The target is an HTH arsR-type domain-containing protein: MVQFVHPARQDITLAGVLAALADPARLMIVKSLIGQKDCMSCTAAAPCPDMAKSTLSNHFRVLREAGLIHTTKQGVEHRNAVRVADINARFPGLLKTILKHADE

The starting antibody Fv, numbered sequentially along its heavy (H:) and light (L:) chains, is: VH: QVQLVQSGAEVKKPGASVKVSCKAFGYNLEDYNVHWVRQAPGQGLEWVGWILPFLEWTNYAQKFQGRVTMTRDTSISTAYMELSRLRSDDTAVYYCARLNTKTIGLGIWGQGTMVTVSS VL: DIQMTQSPSSVSASVGDRVTIACRASESVRSRLNWYQQRPGKAPQLLIYAASSLASGVPSRFSGSGSGTDFTLTINSLQPEDFATYYCQQNTNGRITFGGGTKLEIK

In silico complex, binder last:
Amino acid sequence: MVQFVHPARQDITLAGVLAALADPARLMIVKSLIGQKDCMSCTAAAPCPDMAKSTLSNHFRVLREAGLIHTTKQGVEHRNAVRVADINARFPGLLKTILKHADE
Amino acid sequence: QVQLVQSGAEVKKPGASVKVSCKAFGYNLEDYNVHWVRQAPGQGLEWVGWILPFLEWTNYAQKFQGRVTMTRDTSISTAYMELSRLRSDDTAVYYCARLNTKTIGLGIWGQGTMVTVSS
Amino acid sequence: DIQMTQSPSSVSASVGDRVTIACRASESVRSRLNWYQQRPGKAPQLLIYAASSLASGVPSRFSGSGSGTDFTLTINSLQPEDFATYYCQQNTNGRITFGGGTKLEIK
């Protein structure tokens, strides 16, 4: 049985966060989760046009292991949320600056 | 102790605007979405919208699009909802509430602000 | 937007009774369904999230069930403090809608 592993706040590293966000798809996923809007279409049940389910699942794993998202099982589905409070506490201003410049 | 404290009751004439404040205590306002929900006398709950304070991103219910503006002032830990071109059917108690990112539910609510719109 | 329909609109019951409240969504909300309790003159309080998970401090006599479009709140062995109005609420896409409410009154 797979259990989700989430780093404690103090174990979240800058390098880990930056590496996880260096991928445009993961940046889009984080932005969508914070906006509570578009990422619903990129779930395993409603895949994005250009993204396989296994690729999407791997993106969530990378984000989770970097400490950017928290994953919980809610019924038969997994629910993801950005760990805004933890990232802001570890790296004040970092997430805000990244997301403000993530618009193309 | 985490809590949200709202501004006092307001009486307005049709066509005016109202700005309700919601002050956060015991947590960093920037870290959580603030939702606004209203309730007309004897009626149910109606979602108005939310603001994500650290990015100033907003999402408004279609019914209020073009009439509502949600802002914040992080220096005084306060969120605001302004509703313009008031009508009598805007008479309601207006609540602010904080979204819990783990439950995705509104776990902390303000005490409510009565806004009365009458001639 | 997703329409939420609650039934019944009101129910009369006695202390100790079991009460069931239904909520139906116009399209699937999966398990993204919350329940709130609102006592007269008070702000709502989160009761159940994710269809069936109890919020912190909520007594075990409350339970939620369902997924997709059909959901149920059950209160076992009603207590005097349970006489209130109950609302279901969906948040599948960041745009919240509430049910019309169910008023639970003492018989």

Nothing here is measured in an assay: all structures and effects on binding are a model's predictions.

Problem: L:Arg30 in CDR-L1 forms a salt bridge with the target's Glu77. What does changing L:Arg30 to Tyr do?

Solution: Predicted affinity hardly moves, so the starting design remains the reference, the best so far. Tyr rests on target Ala45, and H:Lys102 gains a backbone hydrogen bond to target Gln74, perhaps offsetting the lost bridge.

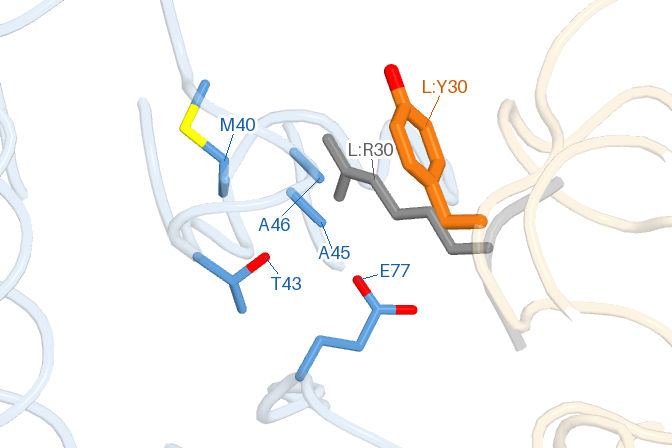
L:Arg30 to Tyr near target Ala45 and Glu77, with the old side chain gray, the new one orange and target residues blue. Dashes in these pictures mark polar contacts in a single prediction; the discussion ignores those that don't recur across predictions.

Problem: H:Asp31 in CDR-H1 touches target Ala85 and hydrogen-bonds to Asn88. How does H:Asp31 to Ser fare?

Solution: The substitution is expected to reduce affinity, and Asp stays. Ser may be too short to reach Asn88, but the model cannot place it reliably.

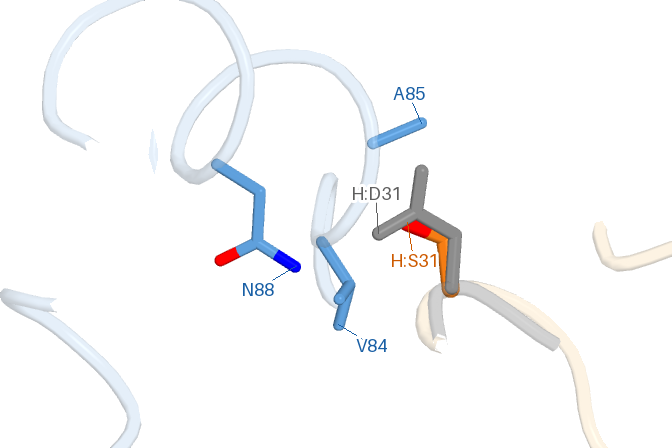
H:Asp31 to Ser, with target Val84, Ala85 and Asn88.

Problem: H:Leu55 in CDR-H2 lies against target Lys96, Leu99 and Lys100. What follows from H:Leu55 to Tyr?

Solution: Predicted affinity decreases sharply, so Leu is kept. The new geometry is uncertain, though a bulky ring plausibly crowds this helical surface.

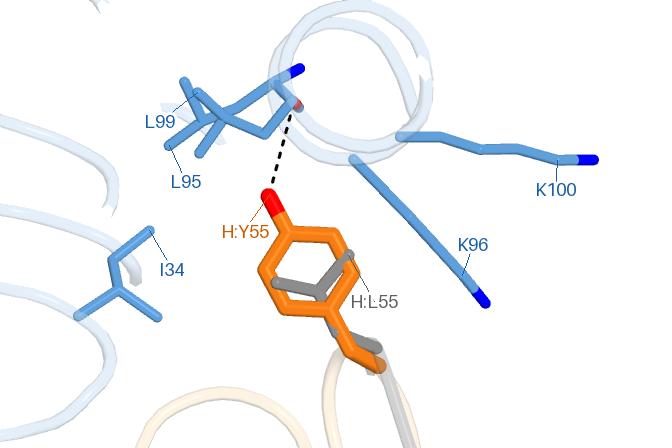
H:Leu55 to Tyr beside target Lys96, Leu99 and Lys100.

Problem: H:Ile104 in CDR-H3 contacts Arg79 on a target strand. What about H:Ile104 to Trp?

Solution: The modelled interface improves greatly, and this variant becomes the reference. The binder shifts, with Trp spanning target Gln36, Arg79 and Ala81, while H:Thr101 reaches Ala81 and H:Lys102 reaches His70. The broad indole probably covers surface that Ile leaves open.

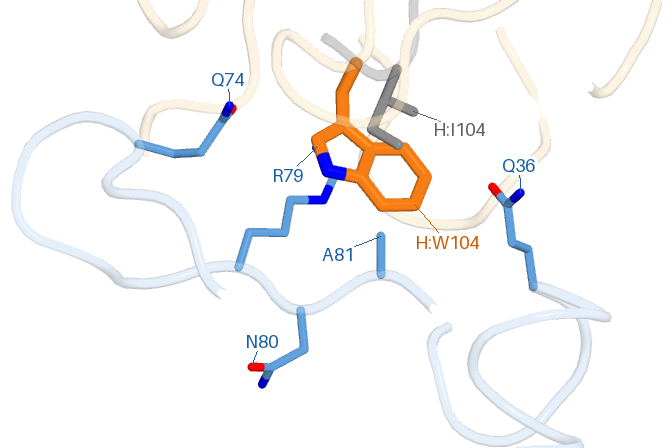
H:Ile104 to Trp among target Gln36, Arg79 and Ala81.

Problem: H:Lys102 in CDR-H3 now lies along target His70 and Thr72. Does H:Lys102 to His matter?

Solution: The calculation has no clear preference, and Lys stays. His retains only the His70 contact, suggesting that touching Thr72 adds little.

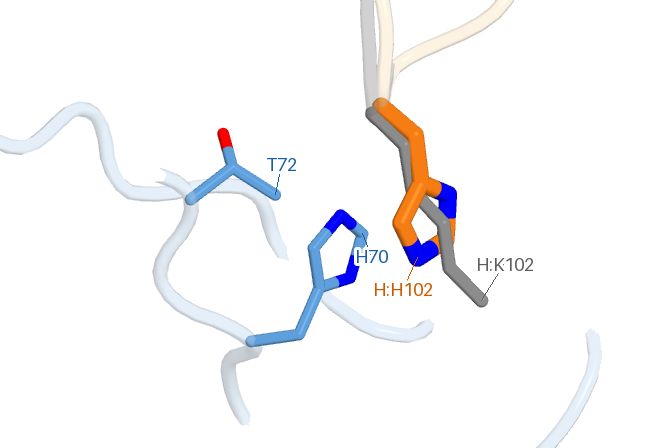
H:Lys102 to His, with target His70 and Thr72.

Problem: L:Arg32 in CDR-L1 forms a salt bridge with target Glu77 but also touches the like-charged Arg79. What happens on reversing the charge, L:Arg32 to Glu?

Solution: This is predicted to destabilize the complex severely, so Arg remains. Glu pairs with Arg79 and touches target Met40, but the Glu77 bridge goes and the binder moves. H:Thr101 loses Ala81, H:Lys102 loses His70, and L:Asn91 loses its backbone hydrogen bond to Arg79. These losses apparently outweigh the new charge pair.

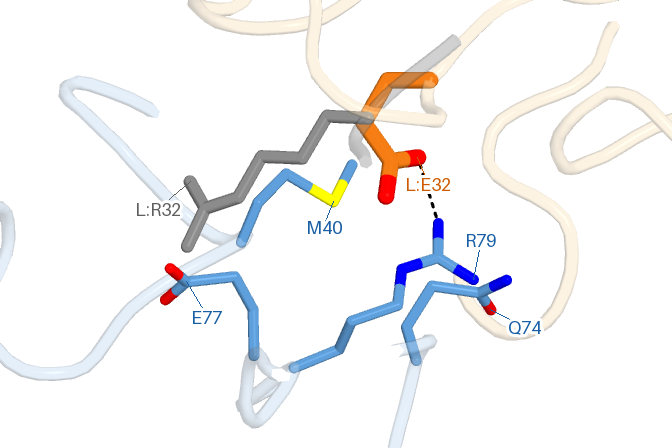
L:Arg32 to Glu near target Met40, Glu77 and Arg79.

Problem: L:Gly94 in CDR-L3 only grazes Gln36 in a target loop. What is the effect of L:Gly94 to Asn?

Solution: Predicted affinity decreases, and Gly is retained. Asn makes fuller contact with Gln36, which does not explain the loss. The binder's loop may need glycine's backbone freedom.

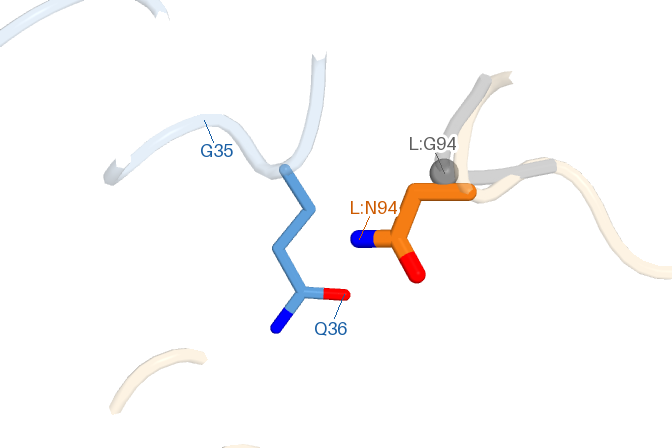
L:Gly94 to Asn beside target Gly35 and Gln36.

Problem: H:Phe54 in CDR-H2 nestles against target Val84, Leu95 and Lys96. How does H:Phe54 to Tyr compare?

Solution: The modelled interface deteriorates, leaving the reference as it is. Tyr keeps those contacts, adds target Asn88 and hydrogen-bonds to the Lys96 backbone, while H:Leu52 meets target Ile34. Stripping water from the hydroxyl may cost more than the bond repays.

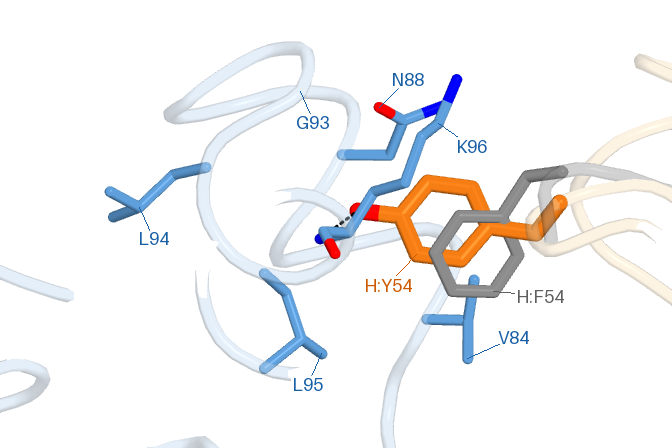
H:Phe54 to Tyr among target Val84, Asn88, Leu95 and Lys96.

Problem: L:Asn93 in CDR-L3 brushes target Gln36, Met40 and Ser41. What comes of L:Asn93 to Phe?

Solution: Affinity is expected to stay about level, so Asn remains. Phe leans on Ser41, a small polar partner that probably offers the ring little burial.

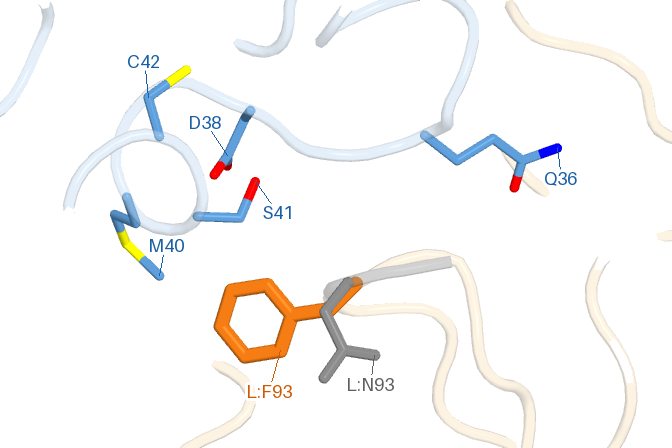
L:Asn93 to Phe, with target Gln36, Met40 and Ser41.

Problem: H:Phe54 still sits against target Val84, Leu95 and Lys96. Where does H:Phe54 to Val lead?

Solution: Predicted affinity is essentially unchanged, and Phe stays. Val touches only Lys96, but H:Glu30 gains a salt bridge to that lysine and H:Leu52 contacts target Ile34, possibly compensating for the missing ring.

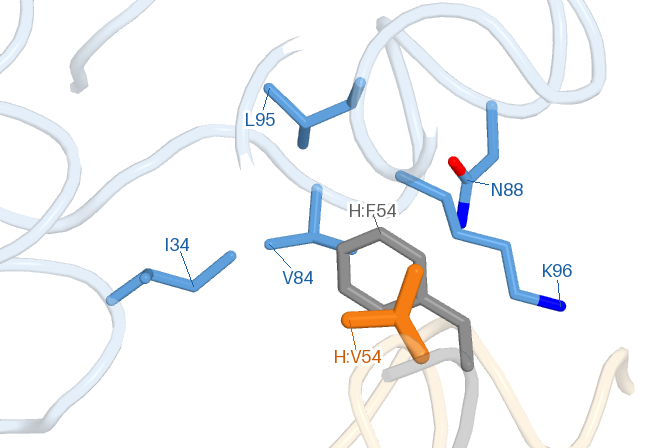
H:Phe54 to Val near target Ile34, Val84, Leu95 and Lys96.

Problem: L:Gly94 has only glancing contact with target Gln36. What does L:Gly94 to Gln bring?

Solution: It is disfavored by the calculation and dropped. Gln reaches target Lys37, yet like Asn it fares worse than Gly, suggesting that flexibility or small size matters more here than added contact.

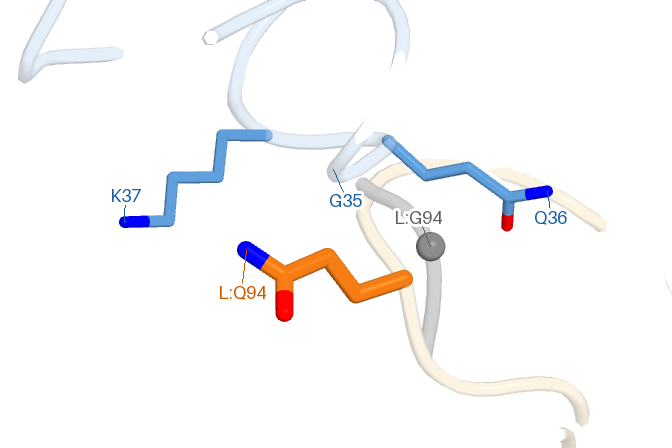
L:Gly94 to Gln beside target Gln36 and Lys37.

Problem: L:Ile96 in CDR-L3 makes no lasting contact with the target. How does the complex respond to L:Ile96 to Tyr?

Solution: The substitution is expected to enhance affinity and joins the reference. Tyr lies against target Gln36 and hydrogen-bonds to it, while L:Asn91 adds a hydrogen bond to target Arg79. The gain could come from these contacts or from replacing Ile with something more polar.

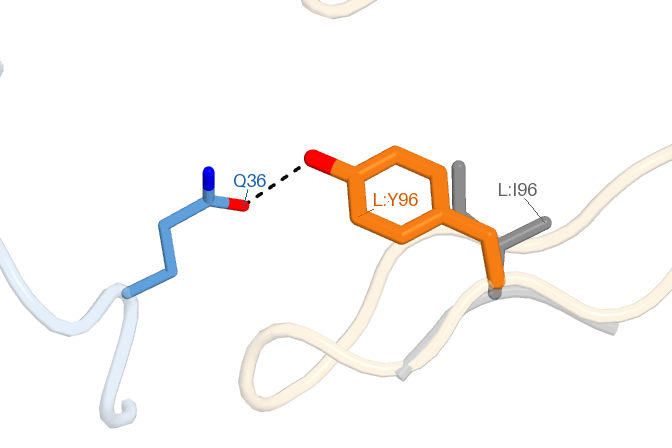
L:Ile96 to Tyr, with target Gln36.

Problem: H:Asn33 in CDR-H1 scarcely reaches target Gln36. What results from H:Asn33 to Tyr?

Solution: This is predicted to stabilize the complex and is carried forward. Tyr rests on Gln36 and hydrogen-bonds to the backbone of target Ile34, its length probably bridging a gap that Asn cannot. H:Leu52, H:Lys102 and H:Trp104 pick up target Ile34, Thr72 and Gln74 respectively, while H:Trp57 loses Gly35.

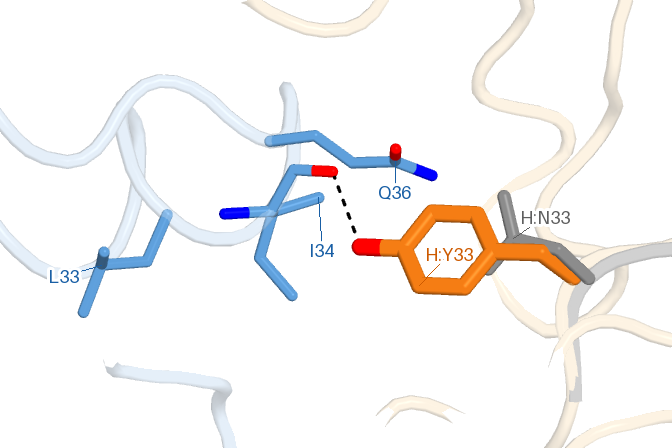
H:Asn33 to Tyr near target Leu33, Ile34 and Gln36.

Problem: H:Trp104 now covers target Gln36, Gln74, Arg79 and Ala81. What does reverting H:Trp104 to Ile do in this setting?

Solution: Predicted affinity decreases, so Trp is kept. Ile touches only Arg79, H:Thr101 loses Ala81, and H:Lys102 loses target Thr72. The large ring seems to help seat its neighbors as well.

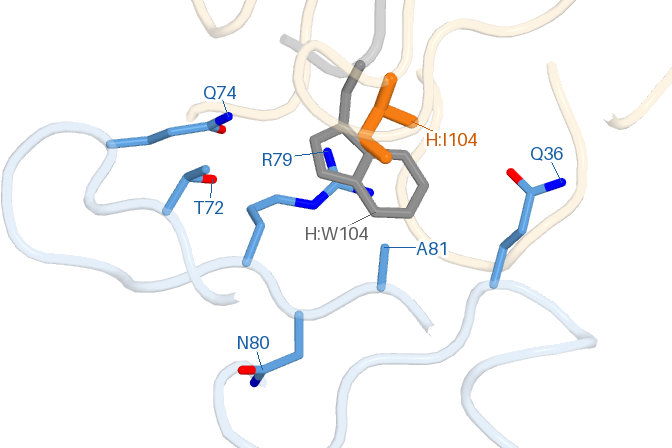
H:Trp104 to Ile among target Gln36, Gln74, Arg79 and Ala81.

Problem: L:Tyr96 touches and hydrogen-bonds to target Gln36. How does L:Tyr96 to Asn turn out?

Solution: The calculation rates the two about equally, and Tyr stays. Asn has no persistent target contact, and H:Lys102 loses its backbone hydrogen bond to target Gln74. However, target Asp38 gains a salt bridge from L:Arg30 and a hydrogen bond to its backbone from L:Asn93. These may compensate, or Tyr's bond to Gln36 may be dispensable.

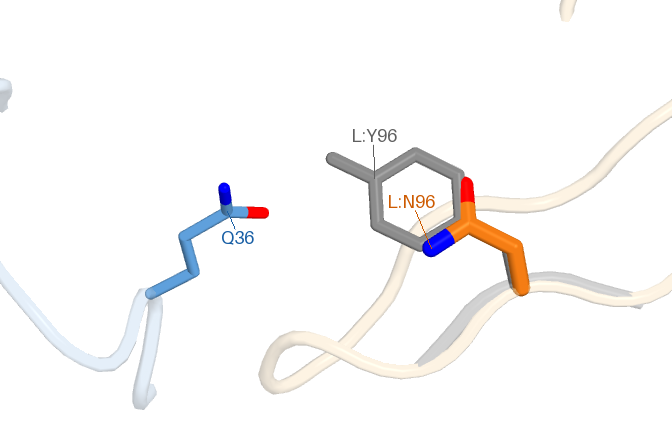
L:Tyr96 to Asn, with target Gln36.

Problem: H:Trp57 in CDR-H2 rests on Lys31 and Ile34 of a target helix. What changes with H:Trp57 to Tyr?

Solution: Predicted affinity holds roughly steady, and the reference stands. Tyr keeps Ile34 but loses Lys31, so the hydrophobic contact may be the more useful one.

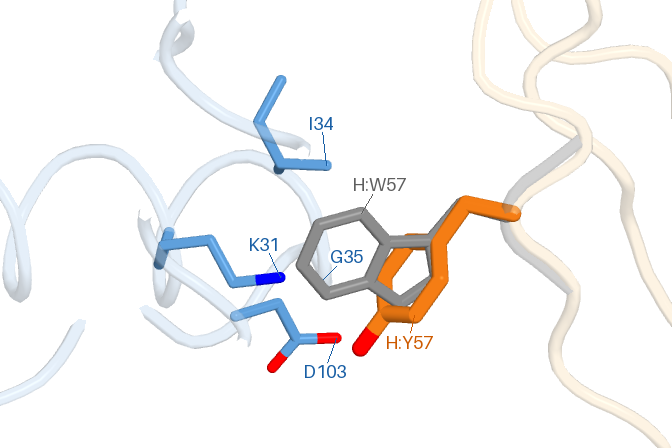
H:Trp57 to Tyr beside target Lys31 and Ile34.

The best design overall combines H:Asn33 to Tyr, H:Ile104 to Trp and L:Ile96 to Tyr. The calculation strongly favors it over the start and models its interface with confidence.

Its sequence is: VH: QVQLVQSGAEVKKPGASVKVSCKAFGYNLEDYYVHWVRQAPGQGLEWVGWILPFLEWTNYAQKFQGRVTMTRDTSISTAYMELSRLRSDDTAVYYCARLNTKTWGLGIWGQGTMVTVSS VL: DIQMTQSPSSVSASVGDRVTIACRASESVRSRLNWYQQRPGKAPQLLIYAASSLASGVPSRFSGSGSGTDFTLTINSLQPEDFATYYCQQNTNGRYTFGGGTKLEIK

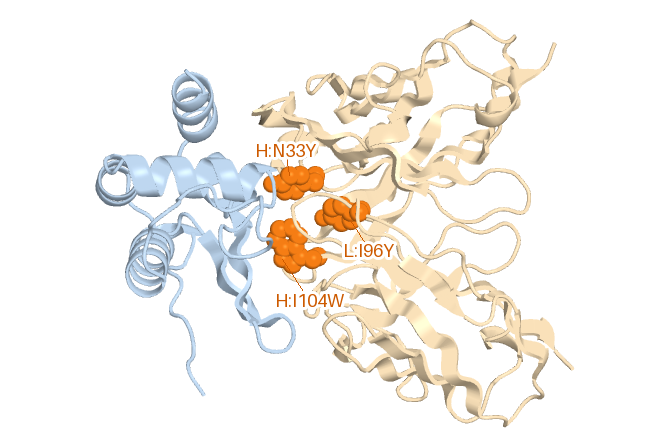
The final complex, with the target pale blue, the binder pale orange and the substituted side chains as orange spheres.

Against this target, the predictions favor aromatic side chains around its Gln36. The largest gain comes from H:Trp104, which also covers the strand bearing Arg79 and Ala81. H:Tyr33 adds a hydrogen bond to the target's backbone, and L:Tyr96 is preferred to Ile, although polar Asn does about as well.

Along the target's helices, the calculation prefers H:Asp31 to Ser, aliphatic H:Leu55 to Tyr, and nonpolar Phe or Val at H:54, while either Trp or Tyr serves at H:57. In the light chain, it favors positive L:Arg32 beside target Glu77 and small, flexible L:Gly94. L:Arg30, L:Asn93 and H:Lys102 tolerate the replacements tried. The predictions argue most strongly against Tyr at H:55 and Glu at L:32, and also against Tyr at H:54 and amide side chains at L:94, even though these last substitutions add contacts.